The target is a methyltransferase from Bacillaceae, with the sequence: MFVKDVHLVWNEVSRVLKNKGILIAGFTNPLLWIFDDNQEQKGILDVKHSIPSSTLDYLPEDEVQDYIDSNQTIEYAHTLEDQIQGQIEAGFAITGFYEDDFGGTRILDKHIKTFIATKAIKLKMD

The starting minibinder has the sequence: GSAKVKGVRFPSVNGINLLLEFDDDDEVEFDEDDVLEGVEEEEVDEETALKVAEKAKKLLEEGNDRELLALIARQHRENFEARR

Structure prediction before any mutation:
């Protein structure tokens, strides 16, 4: 549960798709996750976290084990390499790329595109 | 018994929204044999998922990649915001 390897997703998708099957994937630009949430709510972009990271990196140290024990969802900020090169390593060719933001509701929209979509086609595996 | 997923699936897995094209078919069904193994599929509102899958299938048939990518990016944003 706490170790989520996004390559598992790409490899399983590759397994179930036919040759030339199409994968469209929507995921987060990891840059979204580097900012302090509390400061962002105050209108301040304060760089606090590294990529990769997870929900656990946002918790006070003395709350981490309780979070794990509660079996709650852990969100992971995966590197772009794991999200894009991971698809390529699973046998896909990237044929489309799209970026999106929060639609004007977050200060981040002034600086970065926070969401990514890719189109990929499964190549023949020889 | 397994049921066949024909055409397009729209799962959400580990915070990633996926659209998978299998066969050219009008039915949208999920099959045990097409379950992504070793990964955590998220619970989704079935009515919303079916609407997205139907829209995505139309866009695939039309070859409208730009709108297809935009649809998936927006659905991912909506799922991201719903967790907050």
């Amino acid at each position: 549960m706490f170790v989520k390897d996004v390559h598992l997703v790409w490899n399983e998708v590759s397994r179930v798709l036919k040759n030339k099957g199409i994968l469209i994937a929507g995921f987060t630009n990891p840059l979204l996750w580097i900012f302090d949430d509390n400061q962002e709510q105050k209108g301040i972009l304060d760089v606090k976290h590294s990529i990769p990271s997870s929900t656990l990196d946002y918790l006070p140290e003395d709350e981490v084990q309780d979070y794990i024990d509660s079996n709650q969802t852990i969100e992971y900020a995966h590197t772009l390499e794991d999200q894009i090169q991971g698809q390529i390593e699973a046998g896909f060719a990237i044929t489309g790329f799209y970026e999106d933001d929060f639609g004007g509701t977050r200060i981040l929209d002034k600086h970065i595109k926070t969401f990514i979509a890719t189109k990929a086609i499964k190549l023949k595996m020889d | 018994g397994s049921a066949k997923v024909k055409g397009v699936r729209f799962p959400s897995v580990n915070g990633i929204n996926l659209l998978l094209e299998f066969d050219d078919d009008d039915e949208v069904e999920f099959d045990e044999d097409d379950v992504l193994e070793g990964v955590e599929e998220e619970e989704v509102d079935e009515e919303t998922a079916l609407k997205v899958a139907e829209k995505a299938k139309k866009l695939l048939e039309e070859g409208n990649d730009r709108e297809l990518l935009a649809l998936i990016a927006r659905q991912h944003r909506e799922n991201f915001e719903a967790r907050r």

Every structure here is a computed prediction, and every outcome is judged from the modelled interface rather than measured.

Could E21R boost the binder's affinity for the target? Yes, it is predicted to strengthen binding. Position 21 lies on the binder's first strand, where glutamate and arginine both rest against target Ile22 and share a backbone hydrogen bond with it. These unchanged contacts do not explain the gain, though shedding a negative charge may contribute. The swap is carried forward.

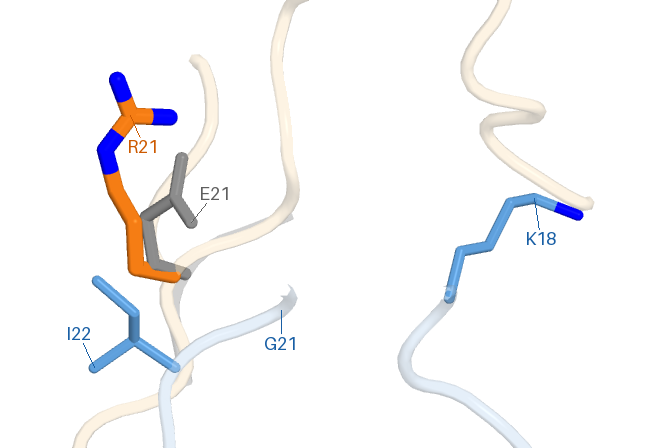
E21R beside target Lys18, Gly21 and Ile22, with the old side chain in gray, the new one in orange and target residues in blue. Throughout, dashed lines are the polar contacts of just the one model drawn; the text counts only contacts that most of the models share.

What's the verdict on N17R/D23N? Favourable: predicted binding improves on the best design so far. On the binder's strand, Arg17 keeps the backbone hydrogen bond that asparagine made with target Gly26. In the following loop, Asp23 only grazed target Asn19, whereas Asn23 hydrogen-bonds to its backbone and leans on target Lys20. An amide can donate a hydrogen bond where a carboxylate cannot, which may suit this loop, but neither swap is tested alone. Both join E21R in the best design so far.

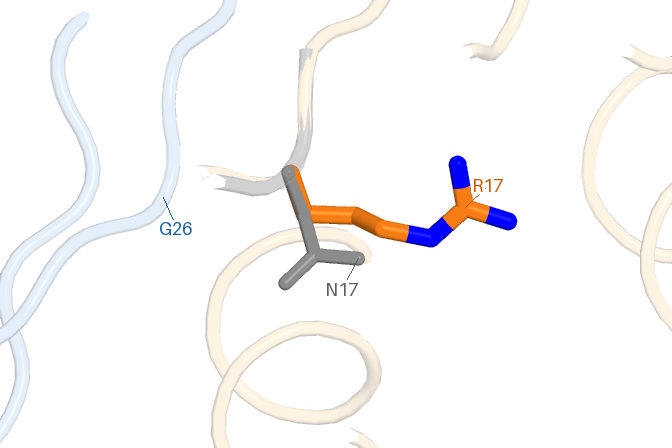
N17R beside target Gly26.

Can you say whether L19Q/R83L raises binding? It doesn't; it lowers predicted binding sharply. Binder Gln19 preserves the strand's backbone bond to target Ile24 but loses leucine's packing against that residue. In the binder's second helix, Leu83 still touches target Phe2 but gives up arginine's salt bridge to target Glu75. A polar group beside a greasy isoleucine and a broken charge pair are both plausible costs. Neither swap is kept.

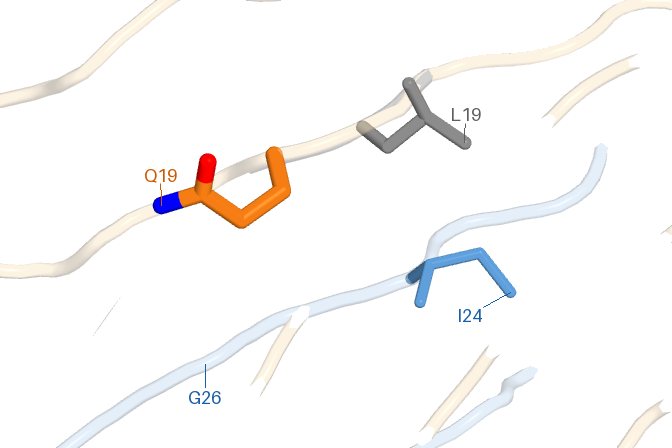
L19Q with target Ile24 and Gly26.

Would N14G/L69I help or hurt the interaction? Hurt, according to the prediction, so the mutant is dropped. The binder's loop residue Asn14 nestles against target Phe2, Val3 and Val9 and bonds to the Val3 backbone; glycine offers just a backbone bond to Phe2. On the second helix, Ile69 retains leucine's contacts with target Gly96, Tyr98, Ala117 and Lys119 but misses Phe97 and Thr118. Isoleucine branches closer to the backbone and may fit this surface less well, although either swap could be responsible.

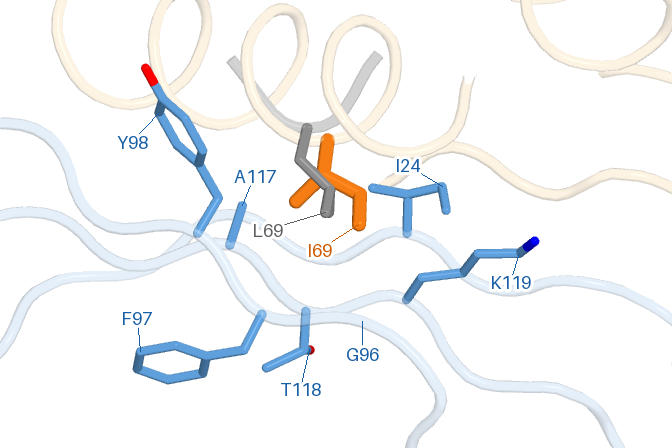
L69I among target Ile24, Gly96, Phe97, Tyr98, Ala117, Thr118 and Lys119.

Is the R17G mutant worth synthesizing if the goal is tighter binding? No, it is expected to bind far worse, and binder Arg17 stays. The backbone bond to target Gly26 survives, but the neighbours rearrange: binder Ile16 leaves target Phe27, and binder Asn14 loses its bond to target Val3. Glycine is flexible and a poor strand former, so it may loosen this stretch of the binder.

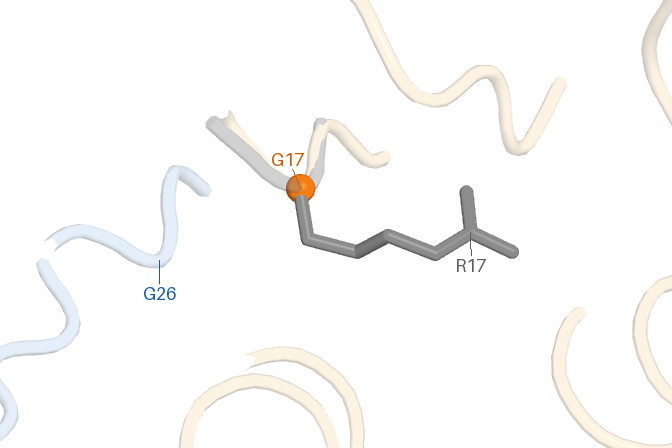
R17G next to target Gly26.

Is F30I deleterious to binding? No, it is predicted to be neutral. Neither phenylalanine nor isoleucine makes lasting contact with the target from this binder loop, which probably explains why exchanging one hydrophobic side chain for another matters little. The best design so far is unchanged.

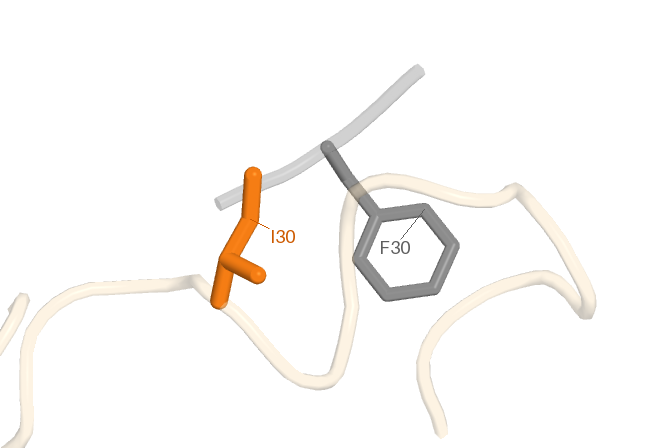
F30I, with the old binder laid onto the new pose and no target residue near enough to draw.

Could L20M boost affinity for the target? No, modelled binding stays about level. Leu20 on the binder's strand touches target Leu17, and the longer, more pliable methionine also reaches Val13 and Val16 on the target's helix. This hydrophobic patch seems content with either side chain, and wider contact brings no clear benefit. Leucine is retained.

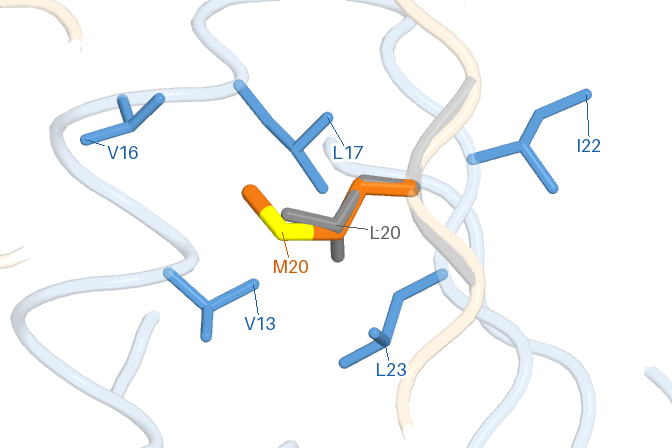
L20M with target Val13, Val16, Leu17, Ile22 and Leu23.

What's the verdict on L19V/E42S? Unfavourable, with much weaker predicted binding. Binder Val19 keeps both the backbone bond and the packing with target Ile24, while Ser42, in a binder loop, loses glutamate's contact with target Phe2. Binder Ile16 also slips off target Phe27. Valine may be too short to fill leucine's space, but its effect cannot be separated from that of the loop swap. Both are discarded.

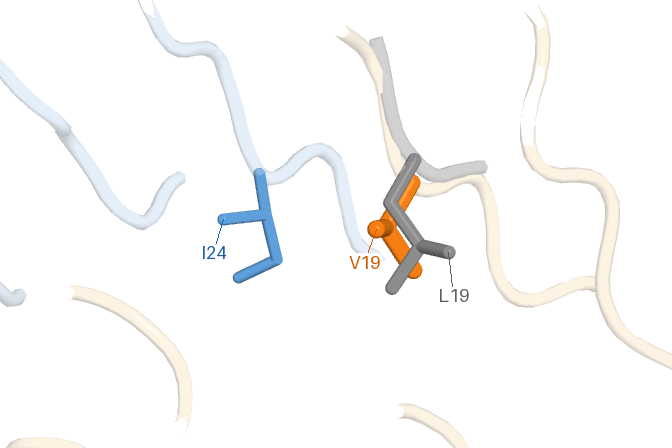
L19V beside target Ile24.

Can you say whether R66E raises binding? It doesn't; computed binding is essentially flat. Arg66 on the binder's second helix lies against target Tyr98, and glutamate finds no consistent partner. Since even a charge reversal is tolerated, that contact looks dispensable, perhaps because binder Leu69, Ala70 and Ala73 also cover the tyrosine. The swap is not adopted.

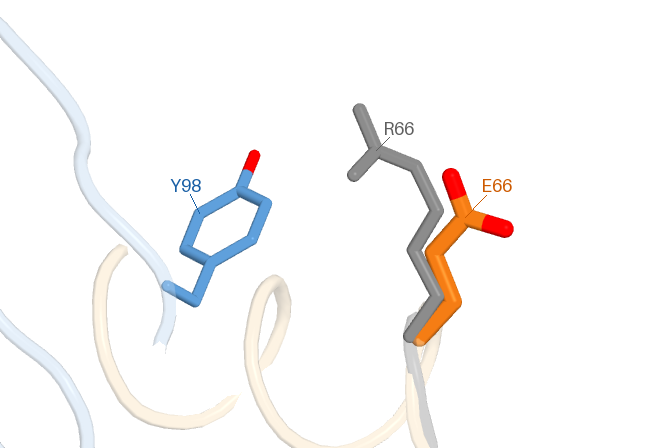
R66E near target Tyr98.

Would R84M help or hurt the interaction? Neither, really, in the model. The binder's terminal residue exchanges a salt bridge with target Glu75 for packing against target Trp33 and Glu75. The new nonpolar contact may offset the lost charge pair, or a mobile chain end may simply contribute little. Arginine remains.

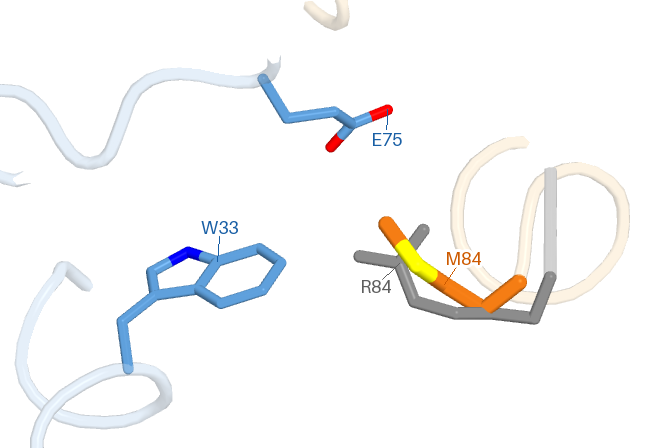
R84M with target Trp33 and Glu75.

Is N14P/E81R worth making for tighter binding? No, it is predicted to bind worse and is set aside. Binder Pro14 packs against target Phe2 and forms a backbone bond with it, but lacks asparagine's hold on target Val3 and Val9. On the second helix, Arg81 bonds to the backbone of target Phe102, replacing glutamate's packing on that residue. Binder Leu36 also parts from target Glu12 and Val13. Proline's rigid ring may reshape its loop, though the blame cannot be assigned to one swap.

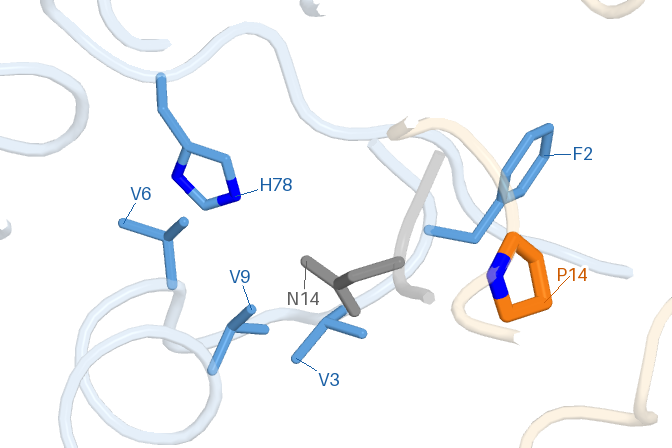
N14P among target Phe2, Val3, Val6, Val9 and His78.

Is F22Y/R77P deleterious to binding? Yes, the predicted loss is large. In the loop after the binder's strand, Tyr22 keeps phenylalanine's contact with target Leu17 but not with Val16. Binder Arg77 bonds to the backbone of target Asp101 and lies against Phe102 and Phe115, and proline forfeits all of this. Proline also lacks the backbone NH that a helix relies on, making it the likelier culprit, though the pairing leaves that unproven. Neither swap goes forward.

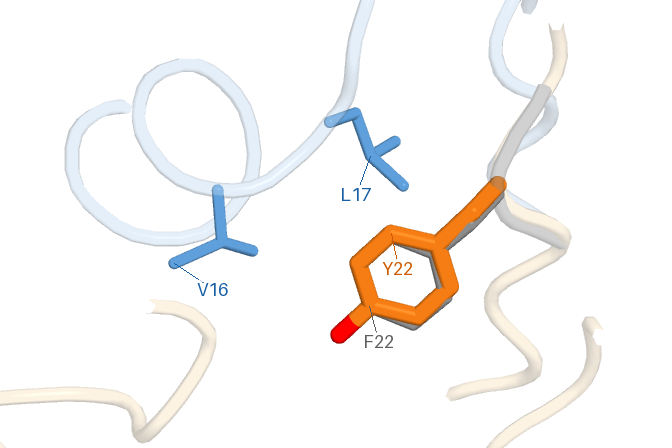
F22Y beside target Val16 and Leu17.

Could R17W boost the binder's affinity? No, it is expected to reduce binding greatly. Tryptophan maintains the strand's backbone bond to target Gly26, so the local contacts do not explain the drop; farther away, binder Glu37 loses its salt bridge to target Arg15. With both tiny glycine and bulky tryptophan faring badly, this site may prefer a flexible, polar side chain. Arginine keeps its place.

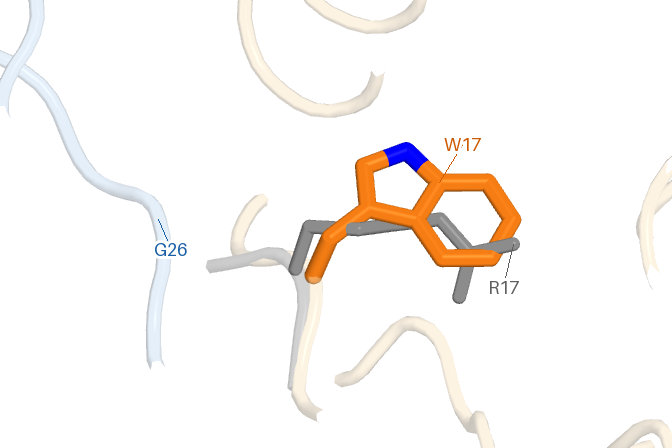
R17W next to target Gly26.

What's the verdict on E37K? Neutral: predicted binding hardly moves. Glu37, in a binder loop, forms a salt bridge with target Arg15 but sits near the like-charged target Glu12. Lysine removes that repulsion, loses the bridge and meets a like charge in Arg15, while the backbone hydrogen bond to Glu12 persists. This mixed patch appears to favour neither charge, and glutamate stays.

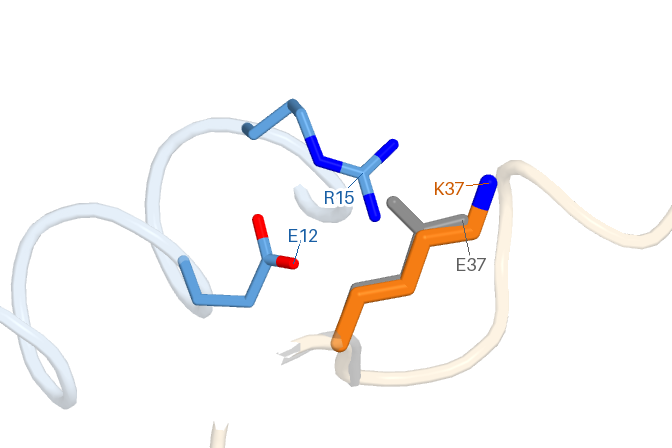
E37K with target Glu12 and Arg15.

Can you say whether H76L raises binding? It doesn't; it lowers it in the prediction. His76 on the binder's second helix packs against target Gly26, Phe27 and Phe115, and hydrogen-bonds to the backbones of Gly26 and Thr28 and to the Thr28 side chain. Leucine reproduces the packing but none of those bonds. The site therefore seems to need polar partners as well as bulk, and histidine is retained.

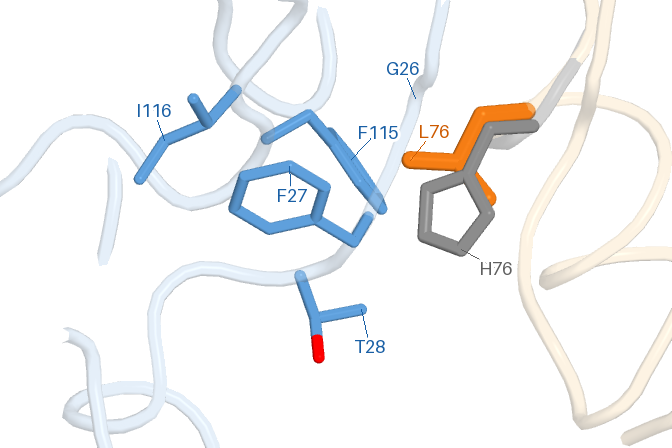
H76L among target Gly26, Phe27, Thr28, Phe115 and Ile116.

Would R21F/R77K help or hurt the interaction? Neither, as far as the prediction shows. Binder Phe21 keeps arginine's contacts with target Ile22 and extends to Ile24. Binder Lys77 still bonds to the backbone of target Asp101 and touches Phe115, losing Phe102 but gaining a salt bridge to Asp100. Lysine, also long and positive, seems a fair substitute for arginine, though the swaps could be cancelling each other. The best design so far stands.

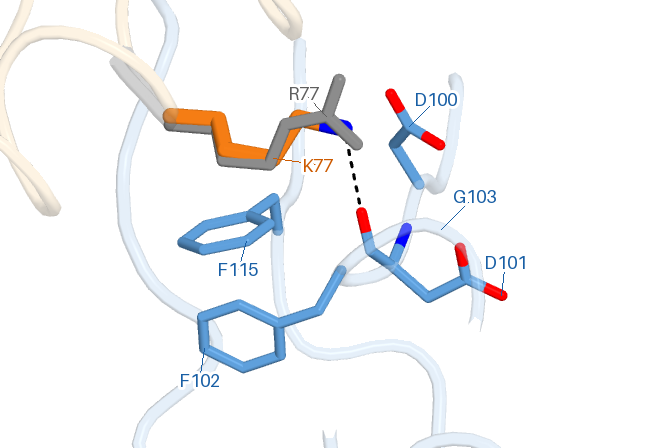
R77K with target Asp100, Asp101, Phe102, Gly103 and Phe115.

Is the R21P mutant worth synthesizing for a tighter grip? No, its computed binding is weaker, and it is dropped. Proline still touches target Ile22, but the backbone hydrogen bond disappears, and binder Asn23 lets go of target Asn19 and Lys20. Glutamate, arginine and phenylalanine all supported that backbone bond, so the likely cause is proline's missing NH and its poor fit in a paired strand.

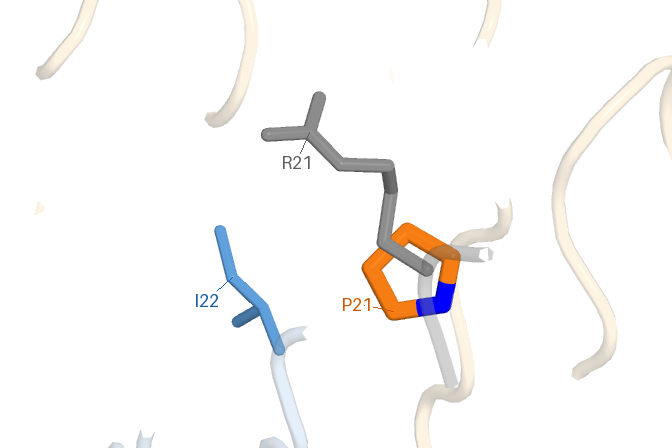
R21P beside target Ile22.

Is L19R/R66I deleterious to binding? Yes, severely so in the model, and neither swap is kept. Binder Arg19 loses both the packing and the backbone bond with target Ile24, while Ile66 only brushes target Tyr98, where arginine had packed. The binder shifts on the target, and its Asn14 comes away from target Phe2 and Val3. Because R66E gave up the tyrosine contact harmlessly, suspicion falls mainly on placing a charge at the hydrophobic position 19.

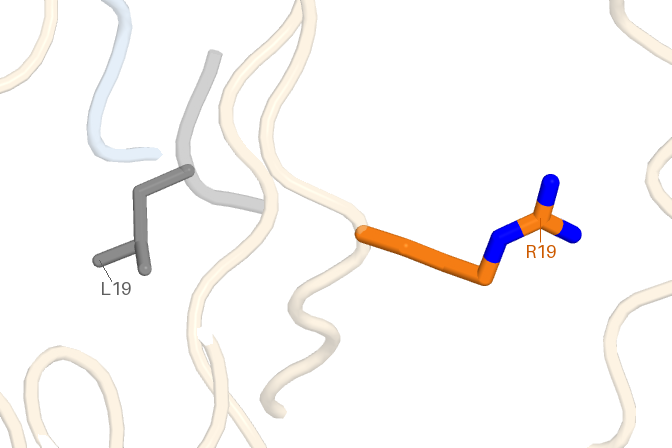
L19R, with the old binder overlaid on the new pose and no target residue close enough to show.

Could R21S boost affinity for the target? No, binding is predicted to stay about level, so arginine remains. Serine keeps the strand's backbone bond to target Ile22 without packing against it. This suggests that position 21 works mainly through its backbone, and that E21R helped more by removing glutamate than by supplying arginine.

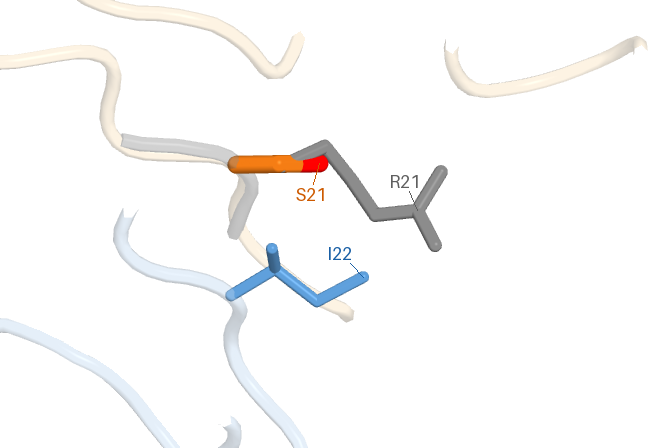
R21S next to target Ile22.

The best design overall carries N17R/E21R/D23N and is predicted to bind far better than the start, with a confidently modelled interface. Its sequence is: GSAKVKGVRFPSVNGIRLLLRFNDDDEVEFDEDDVLEGVEEEEVDEETALKVAEKAKKLLEEGNDRELLALIARQHRENFEARR

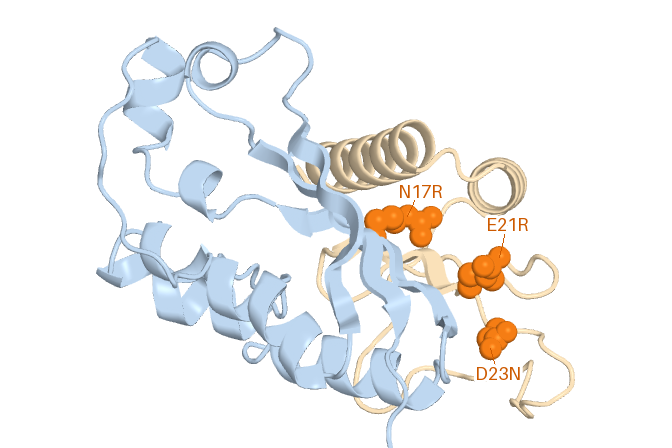
The whole final complex, with the target in pale blue, the binder in pale orange and the side chains that differ from the start as orange spheres.

For this target, the predictions favour a binder strand whose positions 17, 19 and 21 pair backbone to backbone with target Gly26, Ile24 and Ile22. Arginine does best at 17. Leucine appears preferred at 19, although each replacement came with a second swap. Position 21 accepts arginine, serine and probably phenylalanine, and position 20 takes leucine or methionine. In the flanking loops, asparagines at 14 and 23 bond to the target backbone, though neither contribution is isolated.

On the binder's second helix, the predictions favour a hydrogen-bonding histidine at 76 and, on the evidence of paired swaps, leucine at 69 and a long positive side chain at 77. Binder positions 30, 37, 66 and 84 tolerate the changes tried. The models argue against glycine or tryptophan at 17, glutamate or proline at 21, and a purely hydrophobic residue at 76. Less certainly, they also disfavour polar, charged or shorter side chains at 19, glycine or proline at 14, and proline at 77.